Side-chain changes in a nanobody against an Enterococcus killer protein

A leucine at the end of a helix, with nanobody side chains gathered around it, distinguishes the site considered here on the prophage maintenance system killer protein of Enterococcus. Nothing has been measured: the structures and all effects on binding are computed.

Target sequence: MTIYLTAKDIIRTNAKVISRFSEGETIGVKEAHSLDMTIKQPSQAVFEKELYPTIYDKASILVINLVTKRPFHNGNKRTAFVAKITFLELNGYTTSFSQQEAIHFILDITVIDTPTT

Starting nanobody sequence: QVQLQESGGGLVQAGGSLRLSCAASGRTSSIFVYGWYRQAPGKERELVATIVDDGRTGYADSVRGRFTIARDNAKNTVYLQMNSLNPEDTAVYYCNARVRDGFPFGSEPYWGQGTQVTVSS

In silico complex, binder last:
């Protein structure tokens, strides 16, 4: 049985990511319905068969939804990366990233995600 | 630093019960999740059960309904109650703790030495 992230877990993750890497940007939920759908989808089942049966399928749909539905004002991609790692660790899976490697990934995501206007 | 010590393993007949204990010492306030893993001879180590610092639990399908993970925060101890044991549960059982040091991600795992559980038919 899988431990799923709650809205509180992901909201907390967004706040920490912005405070650490994007100081001054607006923290918090932009679209509460999108966040609710994001946290519920990994556990979805049809006729008692899970749509996302493996832990990695679940982690993937969580990340995809955070990135594409963008439920937060800011830091959706960075929040998705950290939420993935947290989800895997809560369910007993080892991540291959060191803390330094994870910091570099998060910094790179910001460069790619920053819009030009 | 965190140190983990398992106890409670042994030999038990099929259908029997055991309770494993994992005593944690050191910087235990930084632990955010405990896990029980097992490794049978010639197999990879597999997750059995997890418990988060807020009380949420998770179980492998092979043990769901038979095993219960619980923690006593006052004693810094995690328990695995194993009921309805069968020979396929025979393995070395390991306690794991993951420590988070204030950064929003990236944790360090700590392992115990393991305790043998043998289930005879």
């Amino acid at each position: 049985m899988t431990i799923y992230l709650t809205a509180k877990d992901i909201i907390r993750t967004n706040a920490k990511v912005i405070s650490r890497f994007s100081e001054g940007e607006t923290i918090g939920v932009k679209e509460a319905h999108s966040l609710d759908m994001t946290i519920k989808q990994p556990s979805q089942a049809v006729f008692e068969k899970e749509l996302y049966p493996t832990i990695y399928d679940k982690a993937s749909i969580l990340v995809i939804n955070l990135v594409t539905k963008r439920p937060f004002h800011n830091g959706n991609k960075r929040t998705a990366f950290v939420a993935k790692i947290t989800f895997l660790e809560l369910n007993g899976y080892t991540t291959s990233f060191s803390q330094q490697e994870a910091i570099h990934f998060i910094l790179d995501i910001t460069v790619i995600d920053t819009p030009t206007t | 630093q965190v140190q983990l010590q398992e106890s409670g393993g042994g030999l038990v007949q099929a259908g029997g019960s055991l309770r494993l204990s994992c005593a944690a010492s050191g910087r235990t306030s930084s632990i955010f999740v405990y896990g029980w893993y097992r490794q049978a001879p010639g197999k990879e180590r597999e997750l059995v059960a997890t418990i988060v610092d807020d009380g949420r639990t998770g179980y492998a399908d092979s043990v769901r309904g038979r095993f219960t993970i619980a923690r006593d925060n006052a004693k810094n101890t995690v328990y695995l109650q194993m009921n309805s044991l069968n020979p396929e549960d025979t393995a070395v059982y390991y306690c794991n703790a993951r420590v988070r040091d204030g950064f929003p991600f990236g944790s360090e795992p700590y392992w115990g030495q393991g305790t043998q559980v043998t289930v005879s038919s």

Numbering is sequential along each chain, not by an antibody scheme, and the leucine is target Leu90. Each design modifies the incumbent, the best sequence so far.

(1) Binder Thr50 to Ile is paired with Gly106 to Ala. Thr50, in CDR2, hydrogen-bonds to the target's Leu90 backbone, while Gly106, in CDR3, grazes target Ile85 and Glu89. Should both changes be adopted, the target is predicted to be held about equally tightly, and the incumbent stays. Ile50 packs against Leu90 and the Ala106 backbone bonds to target Gln99, so gains may offset the lost bond.

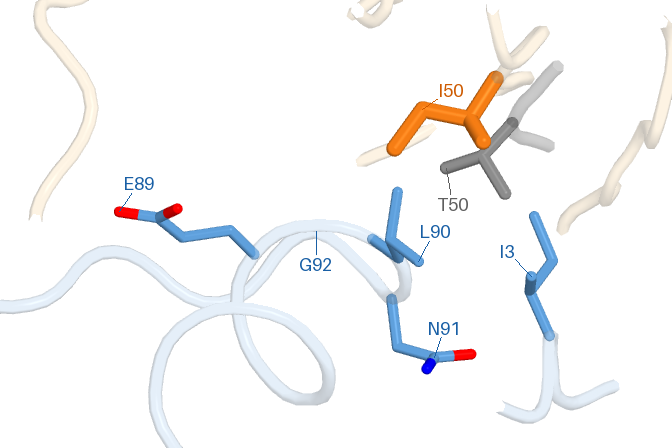
Thr50 to Ile near target Ile3, Leu90 and Asn91, with the old side chain gray, the new one orange and target residues blue. Dashes in these pictures mark polar contacts in a single prediction; only those that persist from model to model count as bonds in the text.

(2) Binder Arg56 to Ile accompanies Arg100 to Tyr. Arg56, in CDR2, forms a salt bridge with target Asp9 and bonds to the target's Tyr4 backbone; Arg100, in CDR3, brushes target Thr86. The modelled interface is plausibly far less stable, and the pair is dropped. No reliable pose emerges. Isoleucine cannot reproduce the polar contacts of Arg56, although either change could be responsible.

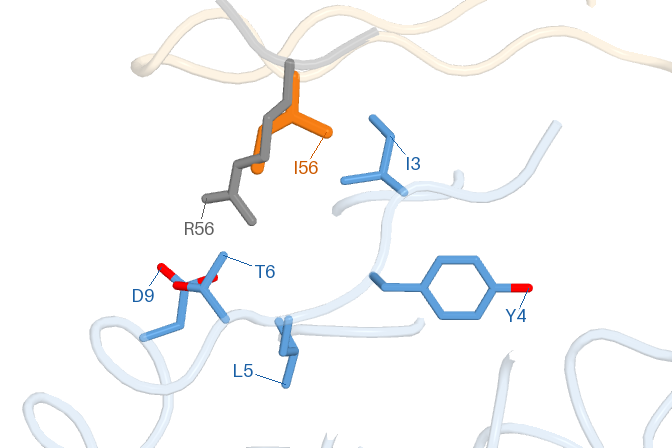
Arg56 to Ile, overlaid on the earlier pose beside target Tyr4 and Asp9.

(3) Binder Gly58 to Asp adds a side chain where CDR2 skims target Met1 and Ile3. Under this change, predicted affinity holds steady, and glycine stays. Asp58 lies against the target's first three residues and bonds to its Thr2 backbone, but binder Tyr59 loses its backbone bond to Met1, perhaps cancelling the gain.

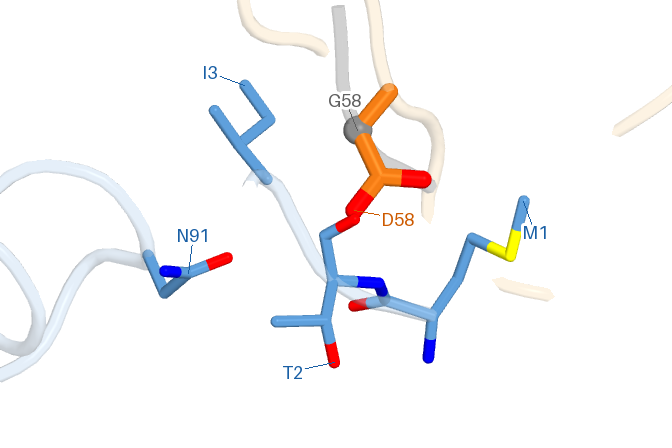
Gly58 to Asp beside target Met1, Thr2 and Ile3.

(4) Binder Val33 to Leu comes with Ser107 to Ala. Val33, in CDR1, rests on target Leu90, and Ser107, in CDR3, hydrogen-bonds to target Glu89. The pair likely makes the modelled binder neither tighter nor looser, and is not retained. Leu33 still meets Leu90, whereas Ala107 hardly reaches Glu89. The serine's bonds may be dispensable, or repacking elsewhere in CDR3 may compensate.

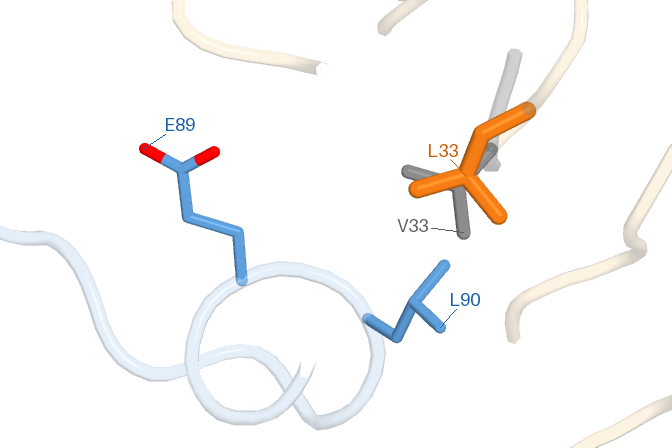
Val33 to Leu with target Glu89 and Leu90.

(5) Binder Arg98 to Tyr and Phe105 to Tyr both alter CDR3. Arg98 forms a salt bridge with target Glu89, and the phenylalanine sits among target Phe21, Val82, Ala102, Ile103 and Ile106. By prediction, the variant should bind far less tightly than the incumbent, which stands. It cannot be placed with confidence. Losing a charge pair and burying a hydroxyl are both possible causes.

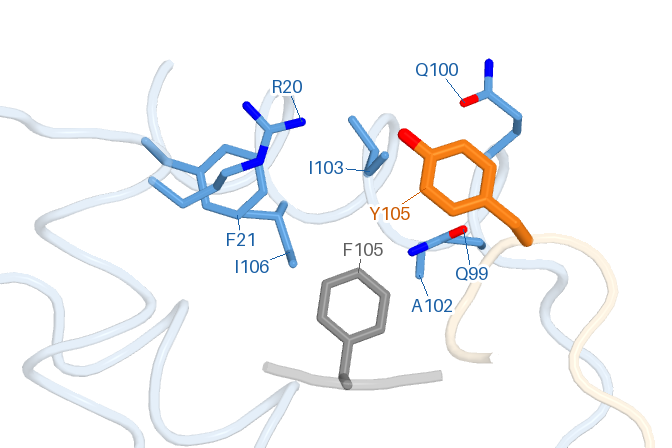
Binder Phe105 to Tyr, overlaid on the earlier pose near target Phe21, Ala102, Ile103 and Ile106.

(6) Binder Arg56 to Tyr replaces only the partner of target Tyr4 and Asp9. There is reason to expect that it makes binding much weaker, and arginine stays. No dependable pose is found. With design 2, this suggests that the position needs arginine's charge and hydrogen-bonding reach.

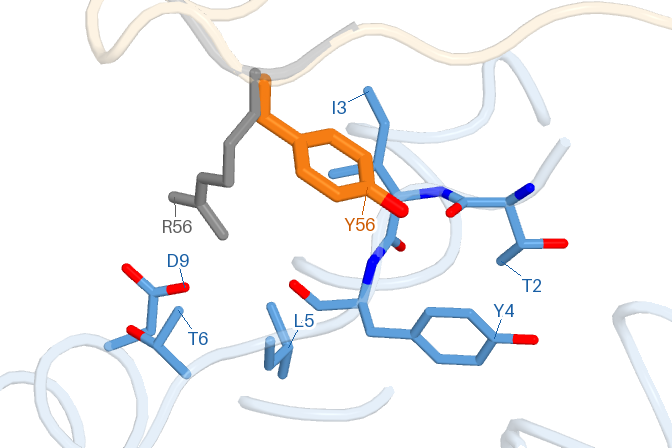
Arg56 to Tyr, overlaid on the earlier pose near target Tyr4, Thr6 and Asp9.

(7) Binder Gly58 to Met revisits the glycine lying lightly against target Met1 and Ile3. Should it be adopted, the target is expected to be held about as tightly, so the incumbent remains. Met58 packs against target Ile3 and Asn91, but binder Tyr59 again loses its bond to Met1, suggesting another even exchange.

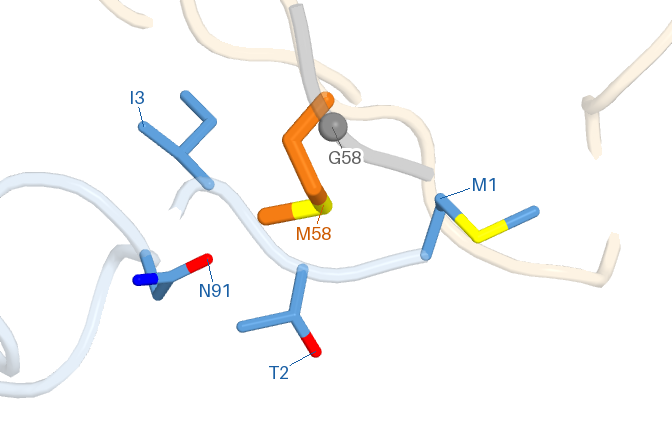
Gly58 to Met beside target Met1, Ile3 and Asn91.

(8) Binder Pro109 to Gln alters a CDR3 residue with no persistent target contact. The computed interface is plausibly more stable, and this design becomes the incumbent. Gln109 hydrogen-bonds to target Thr94. Binder Arg98 trades its Glu89 salt bridge for a bond to the target's Tyr93 backbone, and binder Phe105 reaches target Phe81. The new amide probably helps, as may release from proline's backbone constraint.

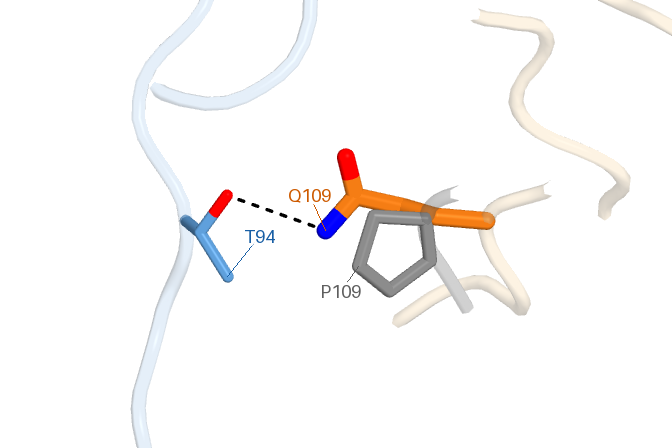
Pro109 to Gln with target Thr94.

(9) Binder Asp101 to Glu joins Ser107 to Ile in CDR3. Asp101 has no lasting target contact, while Ser107 bonds to target Glu89. Under these changes, predicted affinity goes up, and both are carried forward. Glu101 remains unengaged, Ile107 packs against Glu89, and binder Arg98 regains its salt bridge, though binder Thr50 loses its backbone partner. Nonpolar packing along the glutamate's stem is a reasonable explanation, but neither change is isolated.

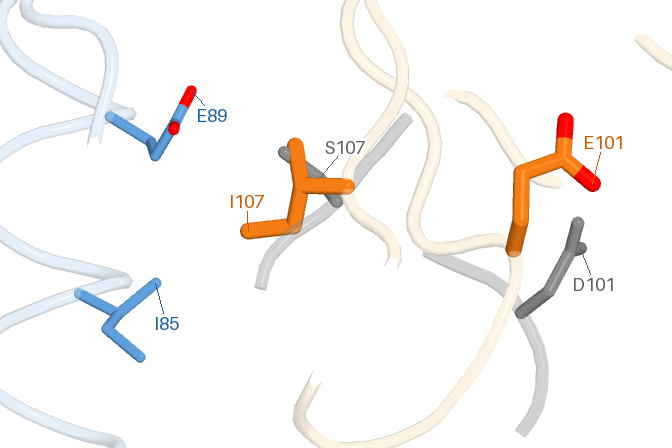
Ser107 to Ile and Asp101 to Glu, with target Ile85 and Glu89.

(10) Binder Tyr59 to His is combined with Ile107 to Gln. Tyr59, in CDR2, now only grazes target Met1, and Ile107 rests on target Glu89. The pair likely makes a much looser binder in the model, and is discarded. His59 still grazes Met1 and Gln107 meets target Ile85 and Glu89, but binder Phe32, Arg100 and Pro104 each lose a contact. The cost may lie in these indirect losses.

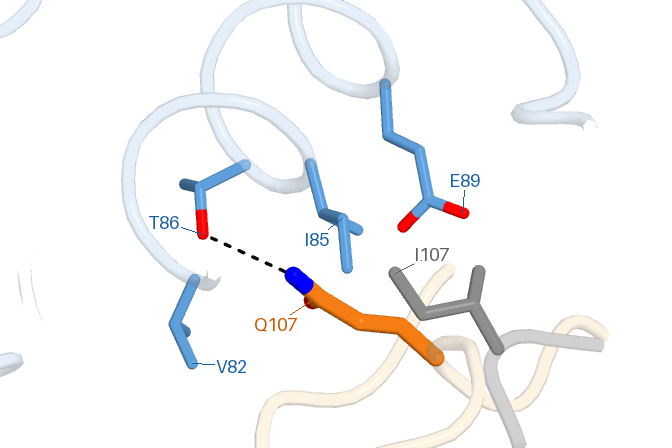
Ile107 to Gln near target Ile85, Thr86 and Glu89.

(11) Binder Val52 to Leu and Thr57 to Glu alter CDR2, where Val52 sits against target Ile3 and Leu90, and Thr57 brushes Ile3. The variant is predicted to bind far less tightly than the incumbent, which is kept. Its pose is uncertain, so crowding by leucine and repulsion of the new glutamate remain conjectures.

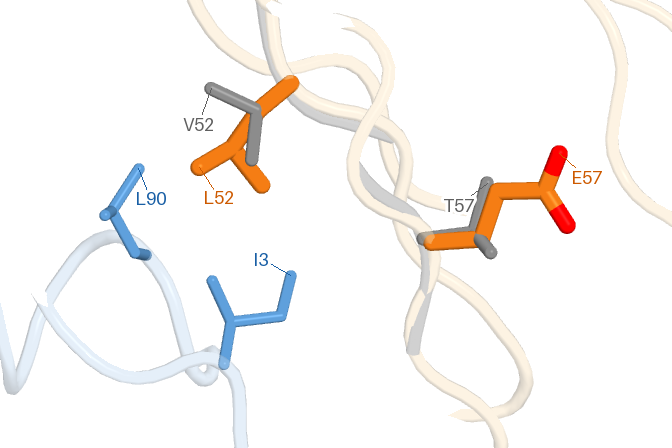
Val52 to Leu and Thr57 to Glu, overlaid on the earlier pose with target Ile3 and Leu90.

(12) Binder Gly58 to His accompanies Phe103 to Trp. Gly58 skims target Met1 and Ile3; Phe103, in CDR3, contacts target Lys16, Val17, Arg20, Phe21 and Val82. There is reason to expect much weaker binding, and neither change is kept. His58 bonds to the Met1 backbone, while Trp103 leaves Val17 and Phe21 and reaches target Thr13. Bonds to target Tyr93 and Thr86 disappear. Since position 58 tolerates other side chains, the bulky indole is the likelier cause, though unproven.

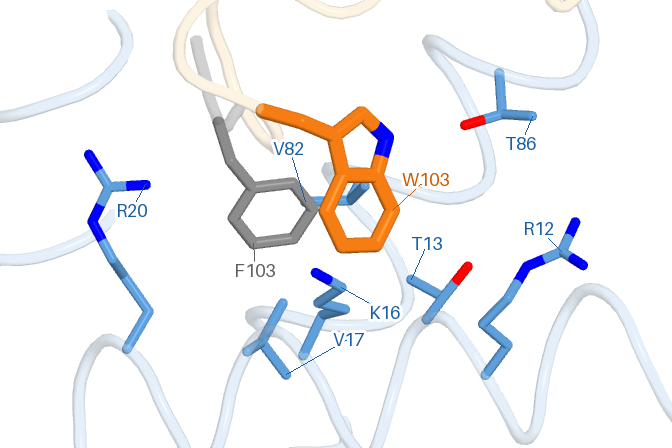
Phe103 to Trp among target Thr13, Lys16, Arg20 and Val82.

(13) Binder Phe32 to Glu replaces a CDR1 ring lying on target Glu89 and Leu90. Should it be adopted, the target is predicted to be held far more weakly, so phenylalanine stays. Glu32 forms a salt bridge with target Arg12 but approaches target Asp9, and binder Val52 loses Leu90. Repulsion and lost nonpolar packing probably outweigh the new charge pair.

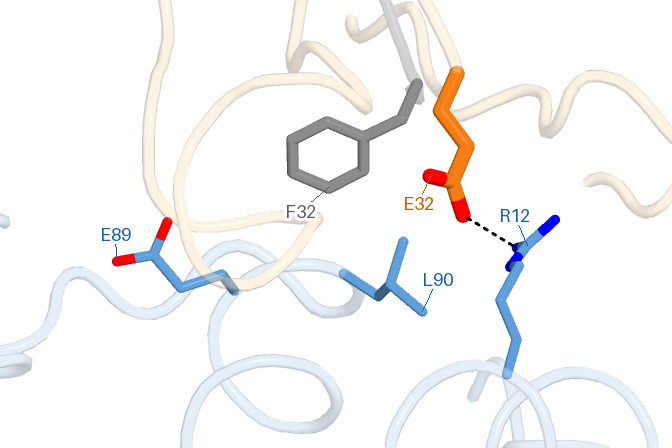
Phe32 to Glu with target Arg12, Glu89 and Leu90.

(14) Binder Gln109 to Asp changes the hydrogen-bond partner of target Thr94. Under this change, computed affinity goes down, and glutamine is retained. Asp109 scarcely reaches Thr94; binder Arg98 bonds there instead, ceding its salt bridge with target Glu89 to binder Arg100. Aspartate, shorter and lacking a side-chain donor, seems a poor substitute for the amide.

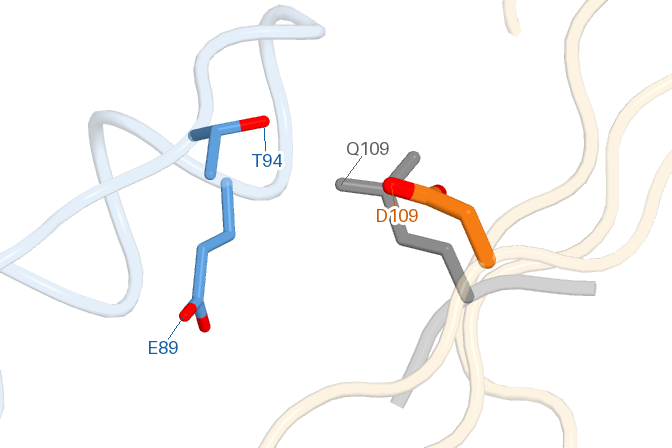
Gln109 to Asp with target Glu89 and Thr94.

(15) Binder Thr50 to Ile is made alone, at a threonine now only lightly touching target Ile3 and Leu90. It likely makes the modelled binder looser, and is set aside. Ile50 packs against target Ile3 and Asn91, which does not explain the decline. The contrast with design 1 may reflect the altered background or the absence of binder Ala106.

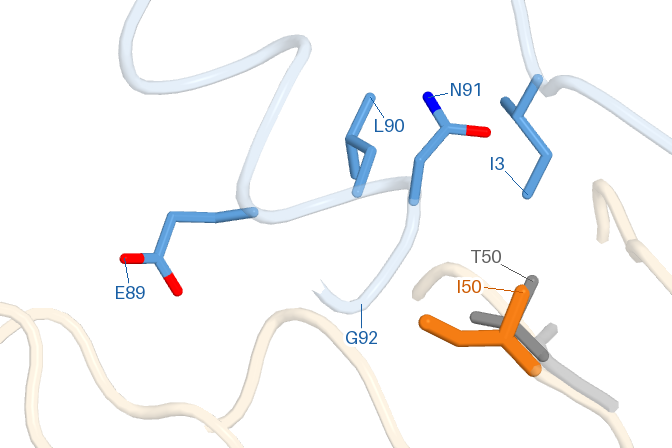
Thr50 to Ile beside target Ile3, Leu90 and Asn91.

(16) Binder Phe103 to Met is paired with Gly106 to Asn. Phe103 lies against target Lys16, Val17, Arg20, Phe21 and Val82, while Gly106 has no stable contact. By prediction, the variant should bind more tightly than the incumbent, which it replaces. Met103 packs against target Phe21 and Ile106, Asn106 grazes target Phe97, and binder Ile107 gains target Ile85. Flexible methionine may fit this nonpolar surface better, or replacing glycine may steady the loop; the effects are not separated.

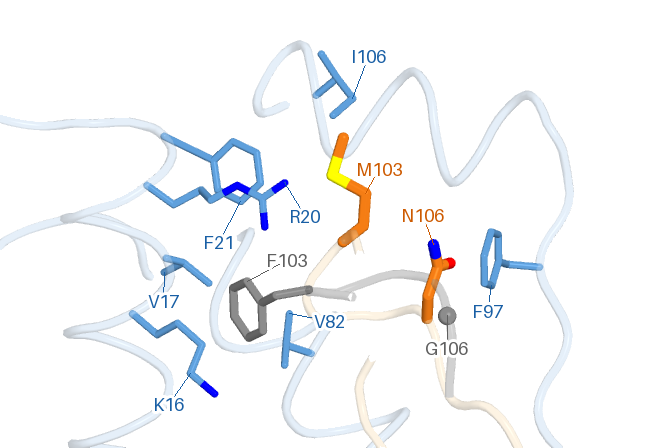
Phe103 to Met and Gly106 to Asn, with target Phe21, Phe97 and Ile106.

Design 16 is the best overall and is predicted to bind far better than the start, with a confidently modelled interface. It carries Asp101 to Glu, Phe103 to Met, Gly106 to Asn, Ser107 to Ile and Pro109 to Gln, all in CDR3.

Final sequence: QVQLQESGGGLVQAGGSLRLSCAASGRTSSIFVYGWYRQAPGKERELVATIVDDGRTGYADSVRGRFTIARDNAKNTVYLQMNSLNPEDTAVYYCNARVREGMPFNIEQYWGQGTQVTVSS

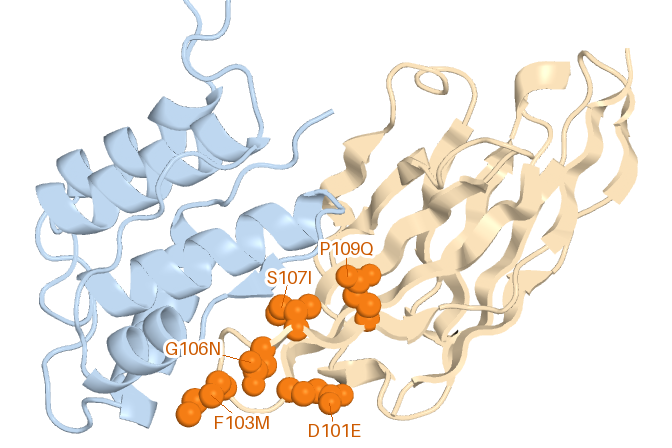
The final complex, with the target pale blue, the binder pale orange and side chains that differ from the start as orange spheres.

The predictions favor a binder that surrounds target Leu90 with nonpolar side chains, here Phe32, Val33 and Val52. Two binder arginines supply polar anchors: Arg56 for target Asp9 and the Tyr4 backbone, and Arg98 for target Glu89 and the nearby backbone. In CDR3, the favored arrangement sets binder Met103, Pro104 and Phe105 on the nonpolar surface around target Phe21, Phe81 and Val82, and binder Ile107 against target Ile85 and Glu89. Binder Gln109, which offers an amide to target Thr94, is the only gain traced to a single change.

The predictions disfavor replacing binder Arg56, placing an acid at 32 or 109 and, in the later background, isoleucine at 50. Tryptophan at 103, leucine at 52, glutamine at 107 and tyrosine at 98 or 105 are also suspect, though each appears only alongside another change. Added contact is not sufficient in itself, since aspartate or methionine at 58 touches more of the target without improving predicted binding.